The target is a bacterial addiction module antidote protein of the HigA family.

Target sequence: MAYFKDGMPPIHPGEILREEYLVPLDMSANALAVALRVTAARINEIVREERGITPDTALRLARYFGGDARSWLNLQVNYDLKVAERDHGERIETEITPRDPAAAQAGRSPAAK

Starting nanobody binder, numbered sequentially along the chain: QVQLQESGGGLVQAGGSLRLSCAASGSSISKYIMGWYRQAPGKQRELVAHSNRKGITVYADSVKGRFTISRDNAKNTVYLQMNSLKPEDTAVYYCNAELIRSGQLPTNYWGQGTQVTVSS

Co-folded model of the target and the binder:
């Protein structure tokens, strides 16, 4: 059963790369890999949502497309957090007792609500 | 779906030229990003040249200035003109058609390949 604190499923950074960059630019993942000087496997796996974006990849993407490498890493962190919430969220909430119960309520959006 | 058939490969001396052809059937090449790839024995397949639907081309650094990709929409054919050939250009060359659509993962169609051998 899926569990997400904000009720939204995760968006992989590869979807953003594909839909916001490659599709509008009519650019293949392989052509991007040449431009970024990385393996074709790295970019194709990201586009297929099978590989995450590392700091090295984020820096190359920001250099090539403009913008800030931090934006790519924020997408990755948000995705990783949502996947962890889906896979472990209820178990973690059950196993770990908050040190301050009031702070725990402020940060929670349980699926059961 | 689109079917691709490469031709024009063969044996050539270093410094020579070849023109590869990729004849497409079943669909128009105008719908696709068209590309040439190559694979030498024991190596991974690598991009040689792309031509997107807007006419923007990309070349691998190793072939820039020597190779030219072009399209002939009337013949539904893509070419790779290879000049100043080097022994390291020896490989099987594959034609590729890539379909990119919003909301879908990219789809790739490949030809069977044509052997290019450059002797020193």
């Amino acid at each position: 059963m899926a569990y997400f604190k904000d009720g939204m499923p995760p968006i992989h950074p590869g979807e953003i790369l594909r839909e916001e960059y490659l599709v509008p630019l009519d650019m293949s993942a392989n052509a991007l890999a040449v431009a970024l000087r990385v393996t074709a496997a790295r970019i194709n796996e990201i586009v297929r949502e099978e590989r995450g974006i590392t700091p090295d990849t984020a820096l190359r993407l920001a250099r090539y497309f403009g913008g800030d490498a931090r934006s790519w890493l924020n997408l990755q962190v948000n995705y990783d957090l949502k996947v962890a919430e889906r896979d472990h969220g209820e178990r973690i909430e059950t196993e770990i007792t908050p040190r301050d119960p009031a702070a725990a309520q402020a940060g929670r959006s349980p699926a059961a609500k | 779906q689109v079917q691709l058939q490469e031709s024009g490969g063969g044996l050539v001396q270093a410094g020579g030229s070849l023109r590869l052809s990729c004849a497409a059937s079943g669909s128009s090449i105008s719908k696709y990003i068209m590309g040439w790839y190559r694979q030498a024995p024991g190596k991974q397949r690598e991009l040689v040249a792309h031509s997107n639907r807007k006419g923007i081309t990309v070349y691998a650094d190793s072939v820039k200035g020597r190779f030219t990709i072009s399209r002939d929409n009337a013949k539904n054919t893509v070419y790779l003109q290879m000049n100043s050939l080097k022994p390291e250009d020896t490989a099987v060359y594959y034609c590729n058609a890539e379909l990119i659509r919003s909301g879908q993962l990219p789809t790739n169609y490949w030809g069977q390949g044509t052997q290019v051998t450059v002797s020193s």

Every structure and binding effect described here is a computational prediction, not a measurement.

## Variant 1

Would Ile33 to Gln, Asn52 to Asp, Arg53 to Leu and Arg101 to Lys make the binder better? Probably not; it looks far worse than its parent, the starting design.

In the parent, binder Ile33, Asn52 and Arg53 converge on target Asp26, while binder Arg101 only grazes the target. The variant cannot be placed reliably, but removing Arg53's salt bridge and adding a negative charge near Asp26 plausibly turns attraction into repulsion.

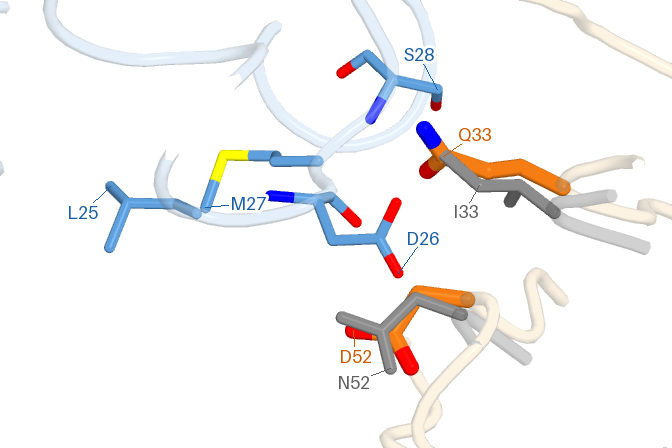
Binder Ile33 to Gln and Asn52 to Asp beside target Leu25 through Ser28, with old side chains gray, new ones orange and target residues blue. Throughout, dashed lines are the polar contacts of just the one model drawn; a bond that most other predictions lack is treated as absent in the text.

## Variant 2

Would His50 to Thr, Arg53 to Asn and Glu98 to Thr hurt how the binder sticks? Yes, they are predicted to hurt badly.

The parent's His50 hydrogen-bonds to target Ser28, and its Glu98 rests against the same serine. No dependable pose emerges; the shorter threonines may fall out of reach, and neutral asparagine cannot keep the salt bridge to target Asp26.

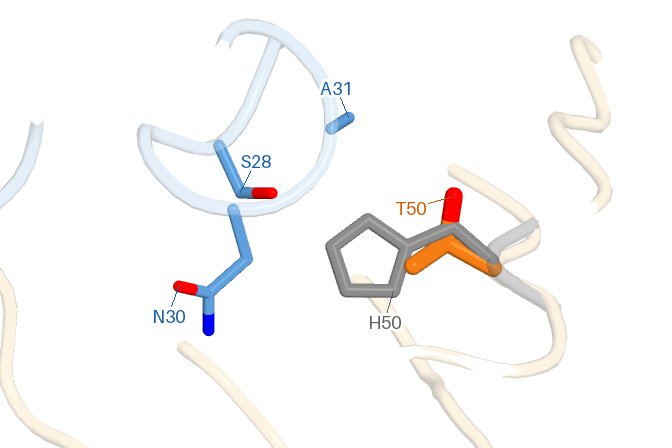
Binder His50 to Thr, laid onto the parent's pose, with target Ser28, Asn30 and Ala31.

## Variant 3

Do binder replacements Ile33 to Ala, Lys54 to Tyr, Glu98 to Asp and Arg101 to Leu strengthen or weaken the complex? They are predicted to weaken it greatly.

Binder Ile33 and Glu98 both meet target Ser28 in the parent, whereas the two basic residues hardly touch the target. Shortening the first pair could leave a gap, though the new contacts are unknown.

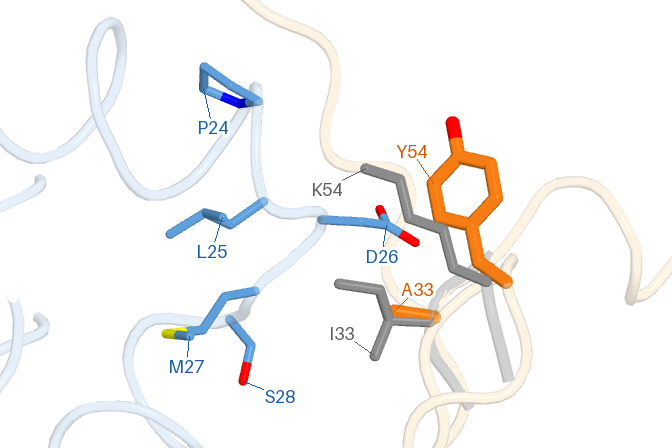
Binder Lys54 to Tyr and Ile33 to Ala, laid onto the parent's pose, with target Pro24 through Ser28.

## Variant 4

Is the binder worse than its parent after Pro106 to Lys? Yes, its predicted binding is far worse.

Binder Pro106, in the CDR3 loop, lies against target Val47. With lysine, no convincing complex is found. Proline's compact ring may both stiffen the loop and suit the nonpolar valine, jobs that a flexible, charged side chain does poorly.

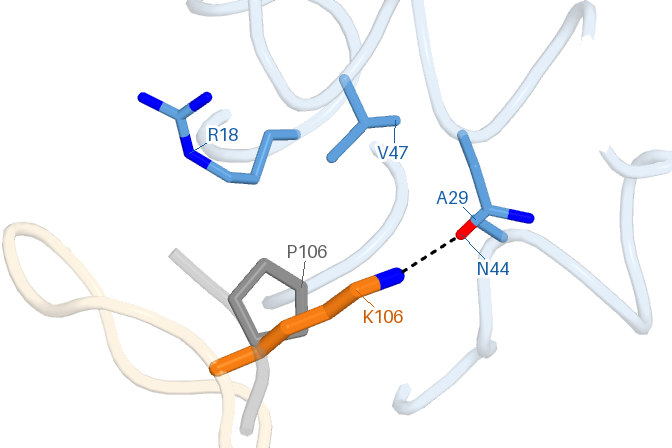
Binder Pro106 to Lys, with target Arg18, Asn44 and Val47.

## Variant 5

Are binder replacements Ile33 to Ala, Val58 to Ala, Ile100 to Leu and Ser102 to Arg affinity-enhancing, affinity-reducing or neutral? Affinity-reducing, by prediction.

The parent's Ile33 covers target Asp26 through Ser28, its Val58 meets target Ala31 and Val34, and its Ile100 and Ser102 reach target Val23 and Glu19. The alanines may sacrifice nonpolar packing, but the pose is uncertain and no single replacement can be blamed.

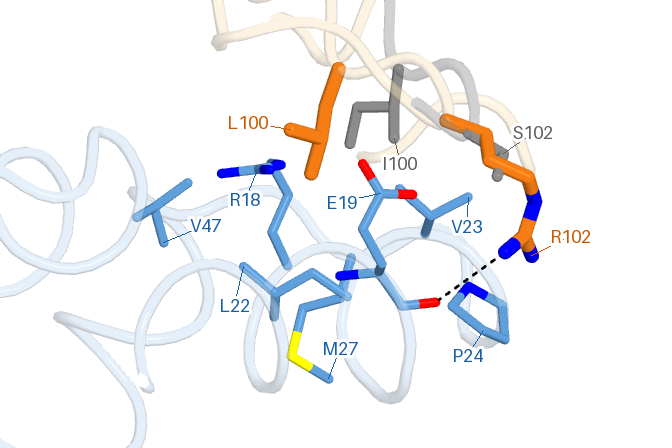
Binder Ile100 to Leu and Ser102 to Arg, with target Glu19, Val23 and Met27.

## Variant 6

Could you say whether binder replacements Asn52 to Thr, Leu99 to Arg and Gly103 to Arg favor binding? No, they are computed to be strongly unfavorable.

In the parent, Asn52 hydrogen-bonds to the backbone of target Leu25 and Asp26, Gly103's backbone bonds to target Glu19, and Leu99 makes no lasting contact. The new arrangement is unresolved; threonine may lack reach, and replacing glycine may strain CDR3.

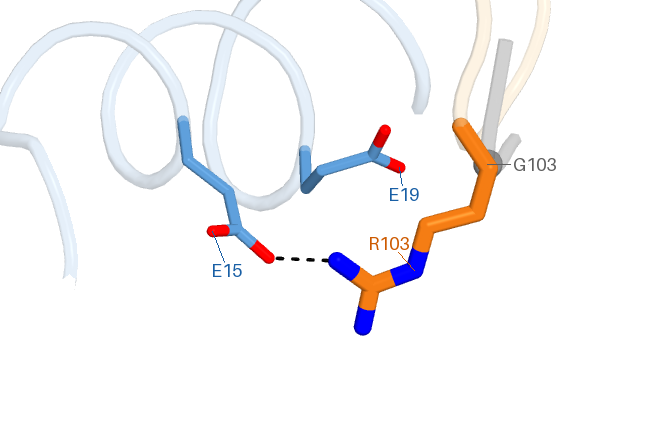
Binder Gly103 to Arg, with target Glu15 and Glu19.

## Variant 7

Would Asn52 to Ile, Tyr59 to Glu, Ser102 to His and Leu105 to Val improve the binder? Probably not; it looks much worse.

The parent's Tyr59 brushes target Val34, its Ser102 bonds to target Glu19 and its Leu105 leans on target Arg18. No trustworthy pose shows what survives, but isoleucine cannot make the side-chain hydrogen bonds of binder Asn52, which may contribute.

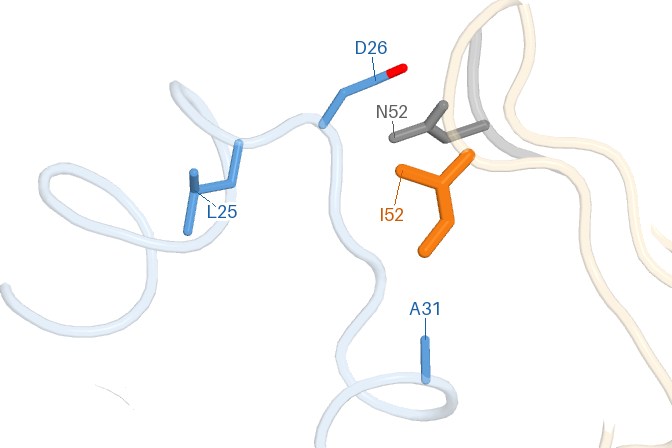
Binder Asn52 to Ile, laid onto the parent's pose, with target Leu25, Asp26 and Ala31.

## Variant 8

Would Ile100 to Gln hurt how the binder sticks? No, it is actually predicted to help.

In CDR3, binder Ile100 sits against target Val23. Glutamine instead hydrogen-bonds to the backbone of target Met27, suggesting that its amide satisfies a polar group that isoleucine cannot. This variant becomes the parent.

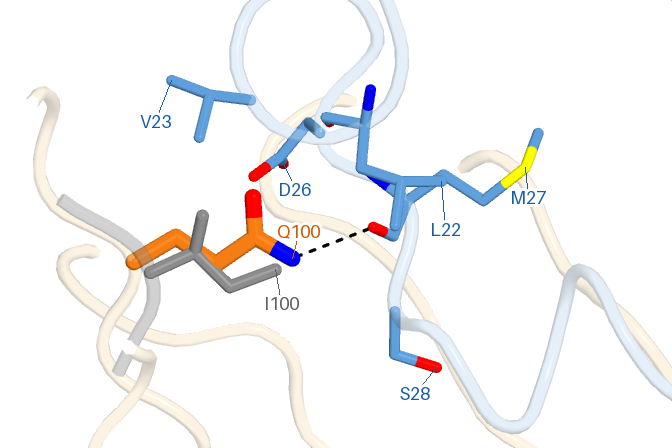
Binder Ile100 to Gln, with target Val23, Asp26 and Met27.

## Variant 9

Does binder Ser102 to Val strengthen or weaken the complex? It weakens the modelled complex.

Serine's hydroxyl bonds to target Glu19, whereas valine only skims target Glu19 and Val23. The pose also shifts, and binder Leu105 loses a contact with target Arg48. The missing hydrogen bond may have helped hold CDR3 in place.

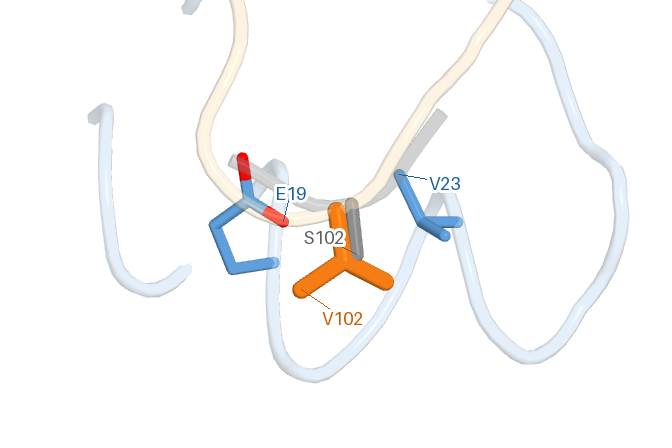
Binder Ser102 to Val, with target Glu19 and Val23.

## Variant 10

Is the binder worse than its parent after Ser102 to Leu? Yes, it is expected to bind worse.

Leucine is long enough to settle against target Val23, but it too gives up the hydrogen bond to target Glu19. The added nonpolar contact apparently does not repay the loss of a polar partner for that carboxylate.

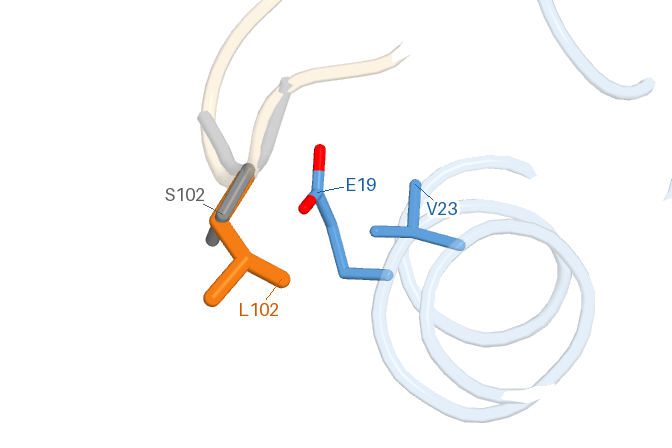
Binder Ser102 to Leu, with target Glu19 and Val23.

## Variant 11

Do binder replacements Ile33 to Val, Arg101 to Leu and Ser102 to Phe enhance affinity, reduce it or leave it alone? They sharply reduce predicted affinity.

The variant's contacts cannot be established. Phenylalanine, like the previous two replacements at 102, offers target Glu19 no hydrogen bond. Trimming binder Ile33 beside target Asp26, or losing the peripheral binder Arg101, may add to the cost.

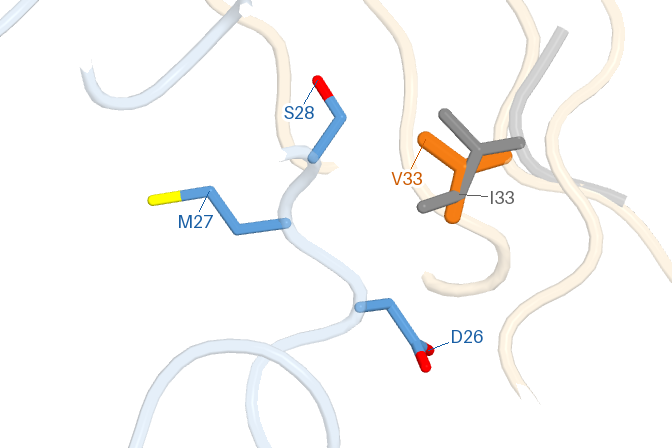
Binder Ile33 to Val, with target Asp26, Met27 and Ser28.

## Variant 12

Are binder replacements His50 to Phe, Val58 to Ile and Ser102 to Arg favorable for binding? Yes, they are predicted to be highly favorable.

In CDR2, the parent's His50 touches target Ala31; Phe50 spreads across target Met27, Ser28 and Ala31, a partly nonpolar surface that plausibly suits its ring. Binder Ile58 keeps target Val34 but leaves Ala31, and binder Arg102 bonds to the backbone of target Glu19, serine's former partner residue. Binder Lys54 also gains a hydrogen bond to target Pro24's backbone and contact with Asp26. The three replacements share the credit and pass into the new parent.

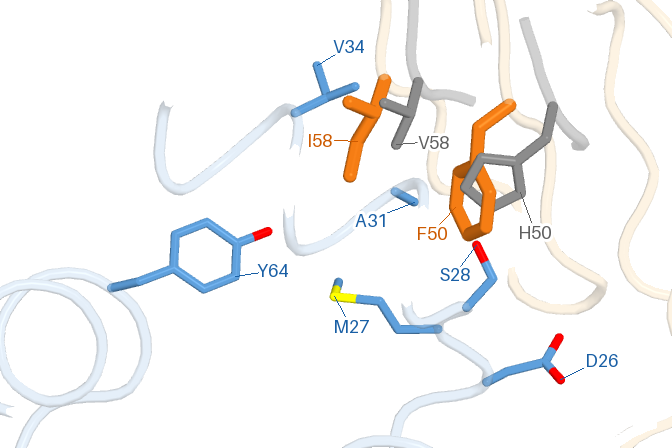
Binder His50 to Phe and Val58 to Ile, with target Met27, Ser28, Ala31 and Val34.

## Variant 13

Would Ile33 to Tyr, Phe50 to Thr and Arg101 to Lys make the binder better? Probably not; it looks far worse.

The parent's Ile33 and Phe50 both press on target Met27, while its Arg101 scarcely reaches target Val23. Tyrosine may crowd this patch and threonine may underfill it, though there is no reliable pose to confirm either idea.

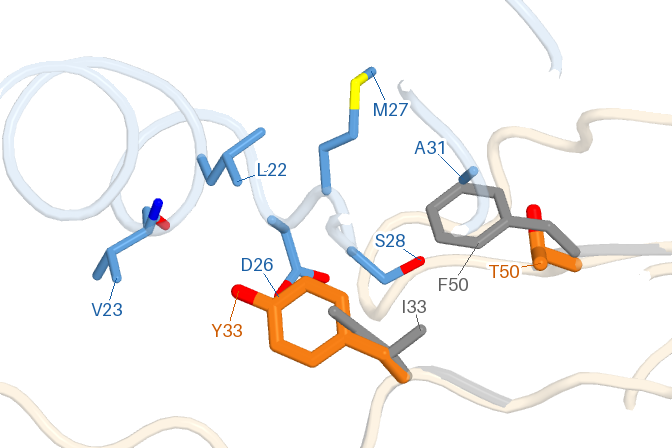
Binder Ile33 to Tyr and Phe50 to Thr, laid onto the parent's pose, with target Asp26, Met27 and Ala31.

## Variant 14

Would Arg102 to Gln, Gly103 to Tyr and Leu105 to Ile hurt the binder's grip? Yes, a large loss is predicted.

In the parent, binder Arg102 and Gly103 hydrogen-bond to target Glu19, and binder Leu105 lies against target Arg18 and Arg48. The variant finds no clear placement. A bulky ring in place of glycine, together with the lost charge, may unsettle this stretch of CDR3.

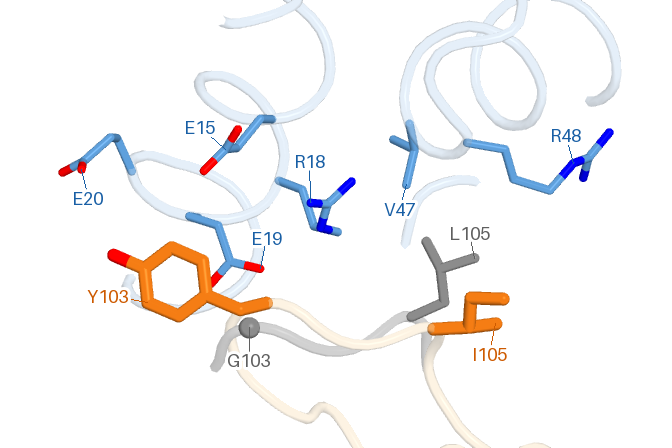
Binder Leu105 to Ile and Gly103 to Tyr, laid onto the parent's pose, with target Arg18, Glu19 and Arg48.

## Variant 15

Does binder Gln100 to Ile strengthen or weaken the complex? The prediction is that it weakens it.

Isoleucine keeps contact with target Val23 and adds Ser28, but loses the hydrogen bond to target Met27's backbone. Elsewhere, binder Ile58 gains target Ala31 and binder Leu105 loses target Arg48. As in variant 8, glutamine's hydrogen bond seems worth more than isoleucine's packing.

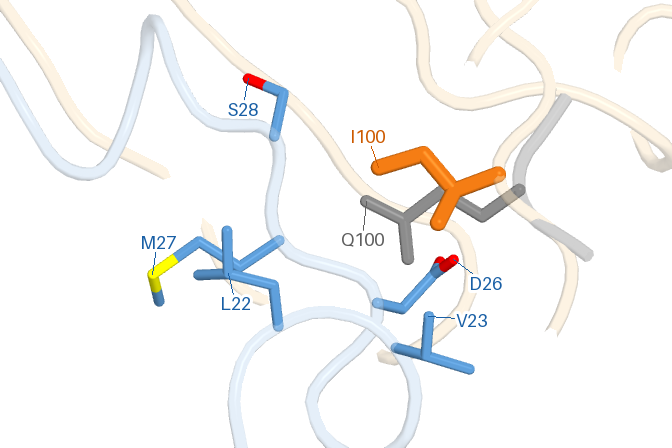
Binder Gln100 to Ile, with target Val23, Met27 and Ser28.

## Variant 16

Is the binder worse than its parent after Ile33 to Val, Arg53 to Gln, Ile56 to Leu and Gln100 to Ile? No, it is predicted to bind better.

Binder Gln53 lets go of target Asp26, but binder Lys54 takes over the salt bridge. Binder Val33 keeps Asp26 and loses target Met27, while binder Ile100 trades the hydrogen bond for packing across target Val23, Asp26 and Met27. Binder position 56, previously without steady contact, now brushes target Met27 and Tyr64.

Elsewhere, binder Ile58 gains target Ala31 and Ala35, while binder Phe50 and Leu105 lose target Ser28 and Arg18, respectively. Since Ile100 alone fares worse, the gain seems to depend on its companions. All four replacements carry forward.

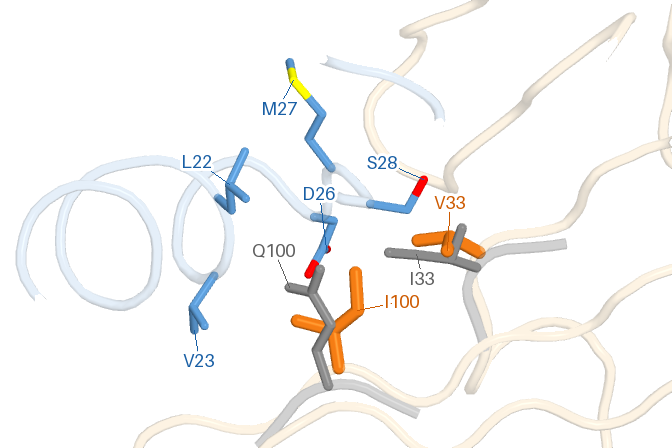
Binder Gln100 to Ile and Ile33 to Val, with target Val23, Asp26 and Met27.

## Variant 17

Are binder replacements Phe50 to Leu, Ile58 to Val, Arg102 to Lys and Leu105 to Ile affinity-enhancing, affinity-reducing or neutral? Strongly affinity-reducing, as computed.

The parent's Phe50 and Ile58 together cover target Met27, Ala31, Val34 and Ala35; its Arg102 forms a salt bridge with target Glu19, and its Leu105 meets target Arg48. Each replacement keeps the broad chemistry, yet no credible pose remains, suggesting that size and shape matter too.

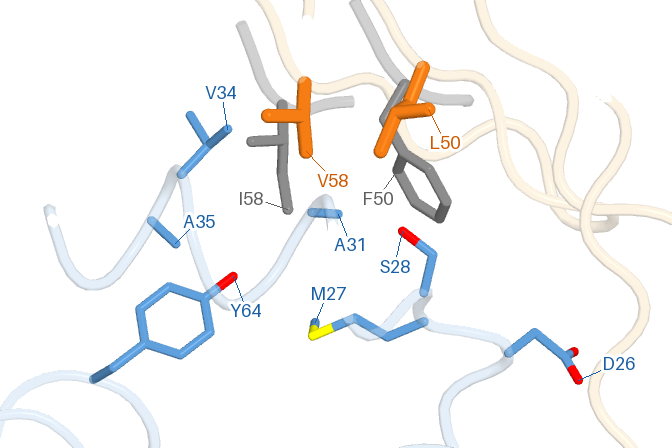
Binder Phe50 to Leu and Ile58 to Val, with target Met27, Ala31, Val34 and Ala35.

## What the target wants

The best design is variant 16, predicted to be far better than the start: QVQLQESGGGLVQAGGSLRLSCAASGSSISKYVMGWYRQAPGKQRELVAFSNQKGLTIYADSVKGRFTISRDNAKNTVYLQMNSLKPEDTAVYYCNAELIRRGQLPTNYWGQGTQVTVSS

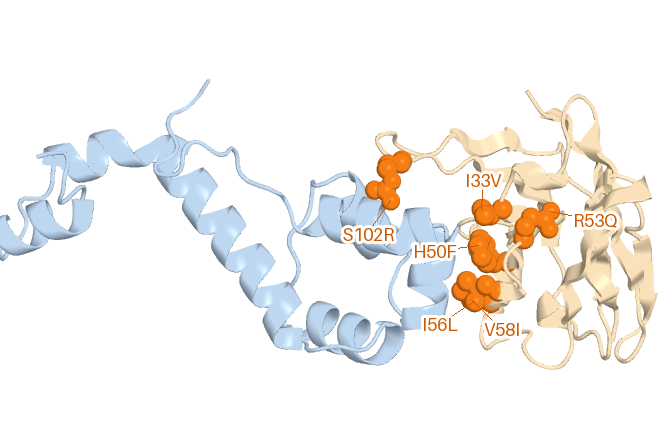
The whole final complex, with the target pale blue, the binder pale orange and side chains that differ from the start as orange spheres.

The predictions favor polar partners for the target loop around Asp26: hydrogen bonds from binder Asn52 and a positive charge, here Lys54, flanked by aliphatic Val33 and Ile100. Changed alone, binder position 100 does better as glutamine.

Over target Met27 and the helix bearing Ala31, Val34 and Ala35, they favor substantial nonpolar side chains, as in binder Phe50 and Ile58. The binder's framework adds Leu47 on that helix, Tyr37 bonded to target Asn30 and Asp61 paired with target Arg37, although no variant tests these.

At target Glu19, they favor a hydrogen-bond donor at binder 102, arginine in the best design, beside Gly103. Further along CDR3, Leu105 rests on target Arg48, and binder Pro106 appears worth keeping.

Single replacements argue against nonpolar residues at binder 102 and lysine at 106. Less certainly, combined ones argue against replacing binder Asn52 or Gly103, shrinking 50 and 58, or leaving target Asp26 without a positive partner.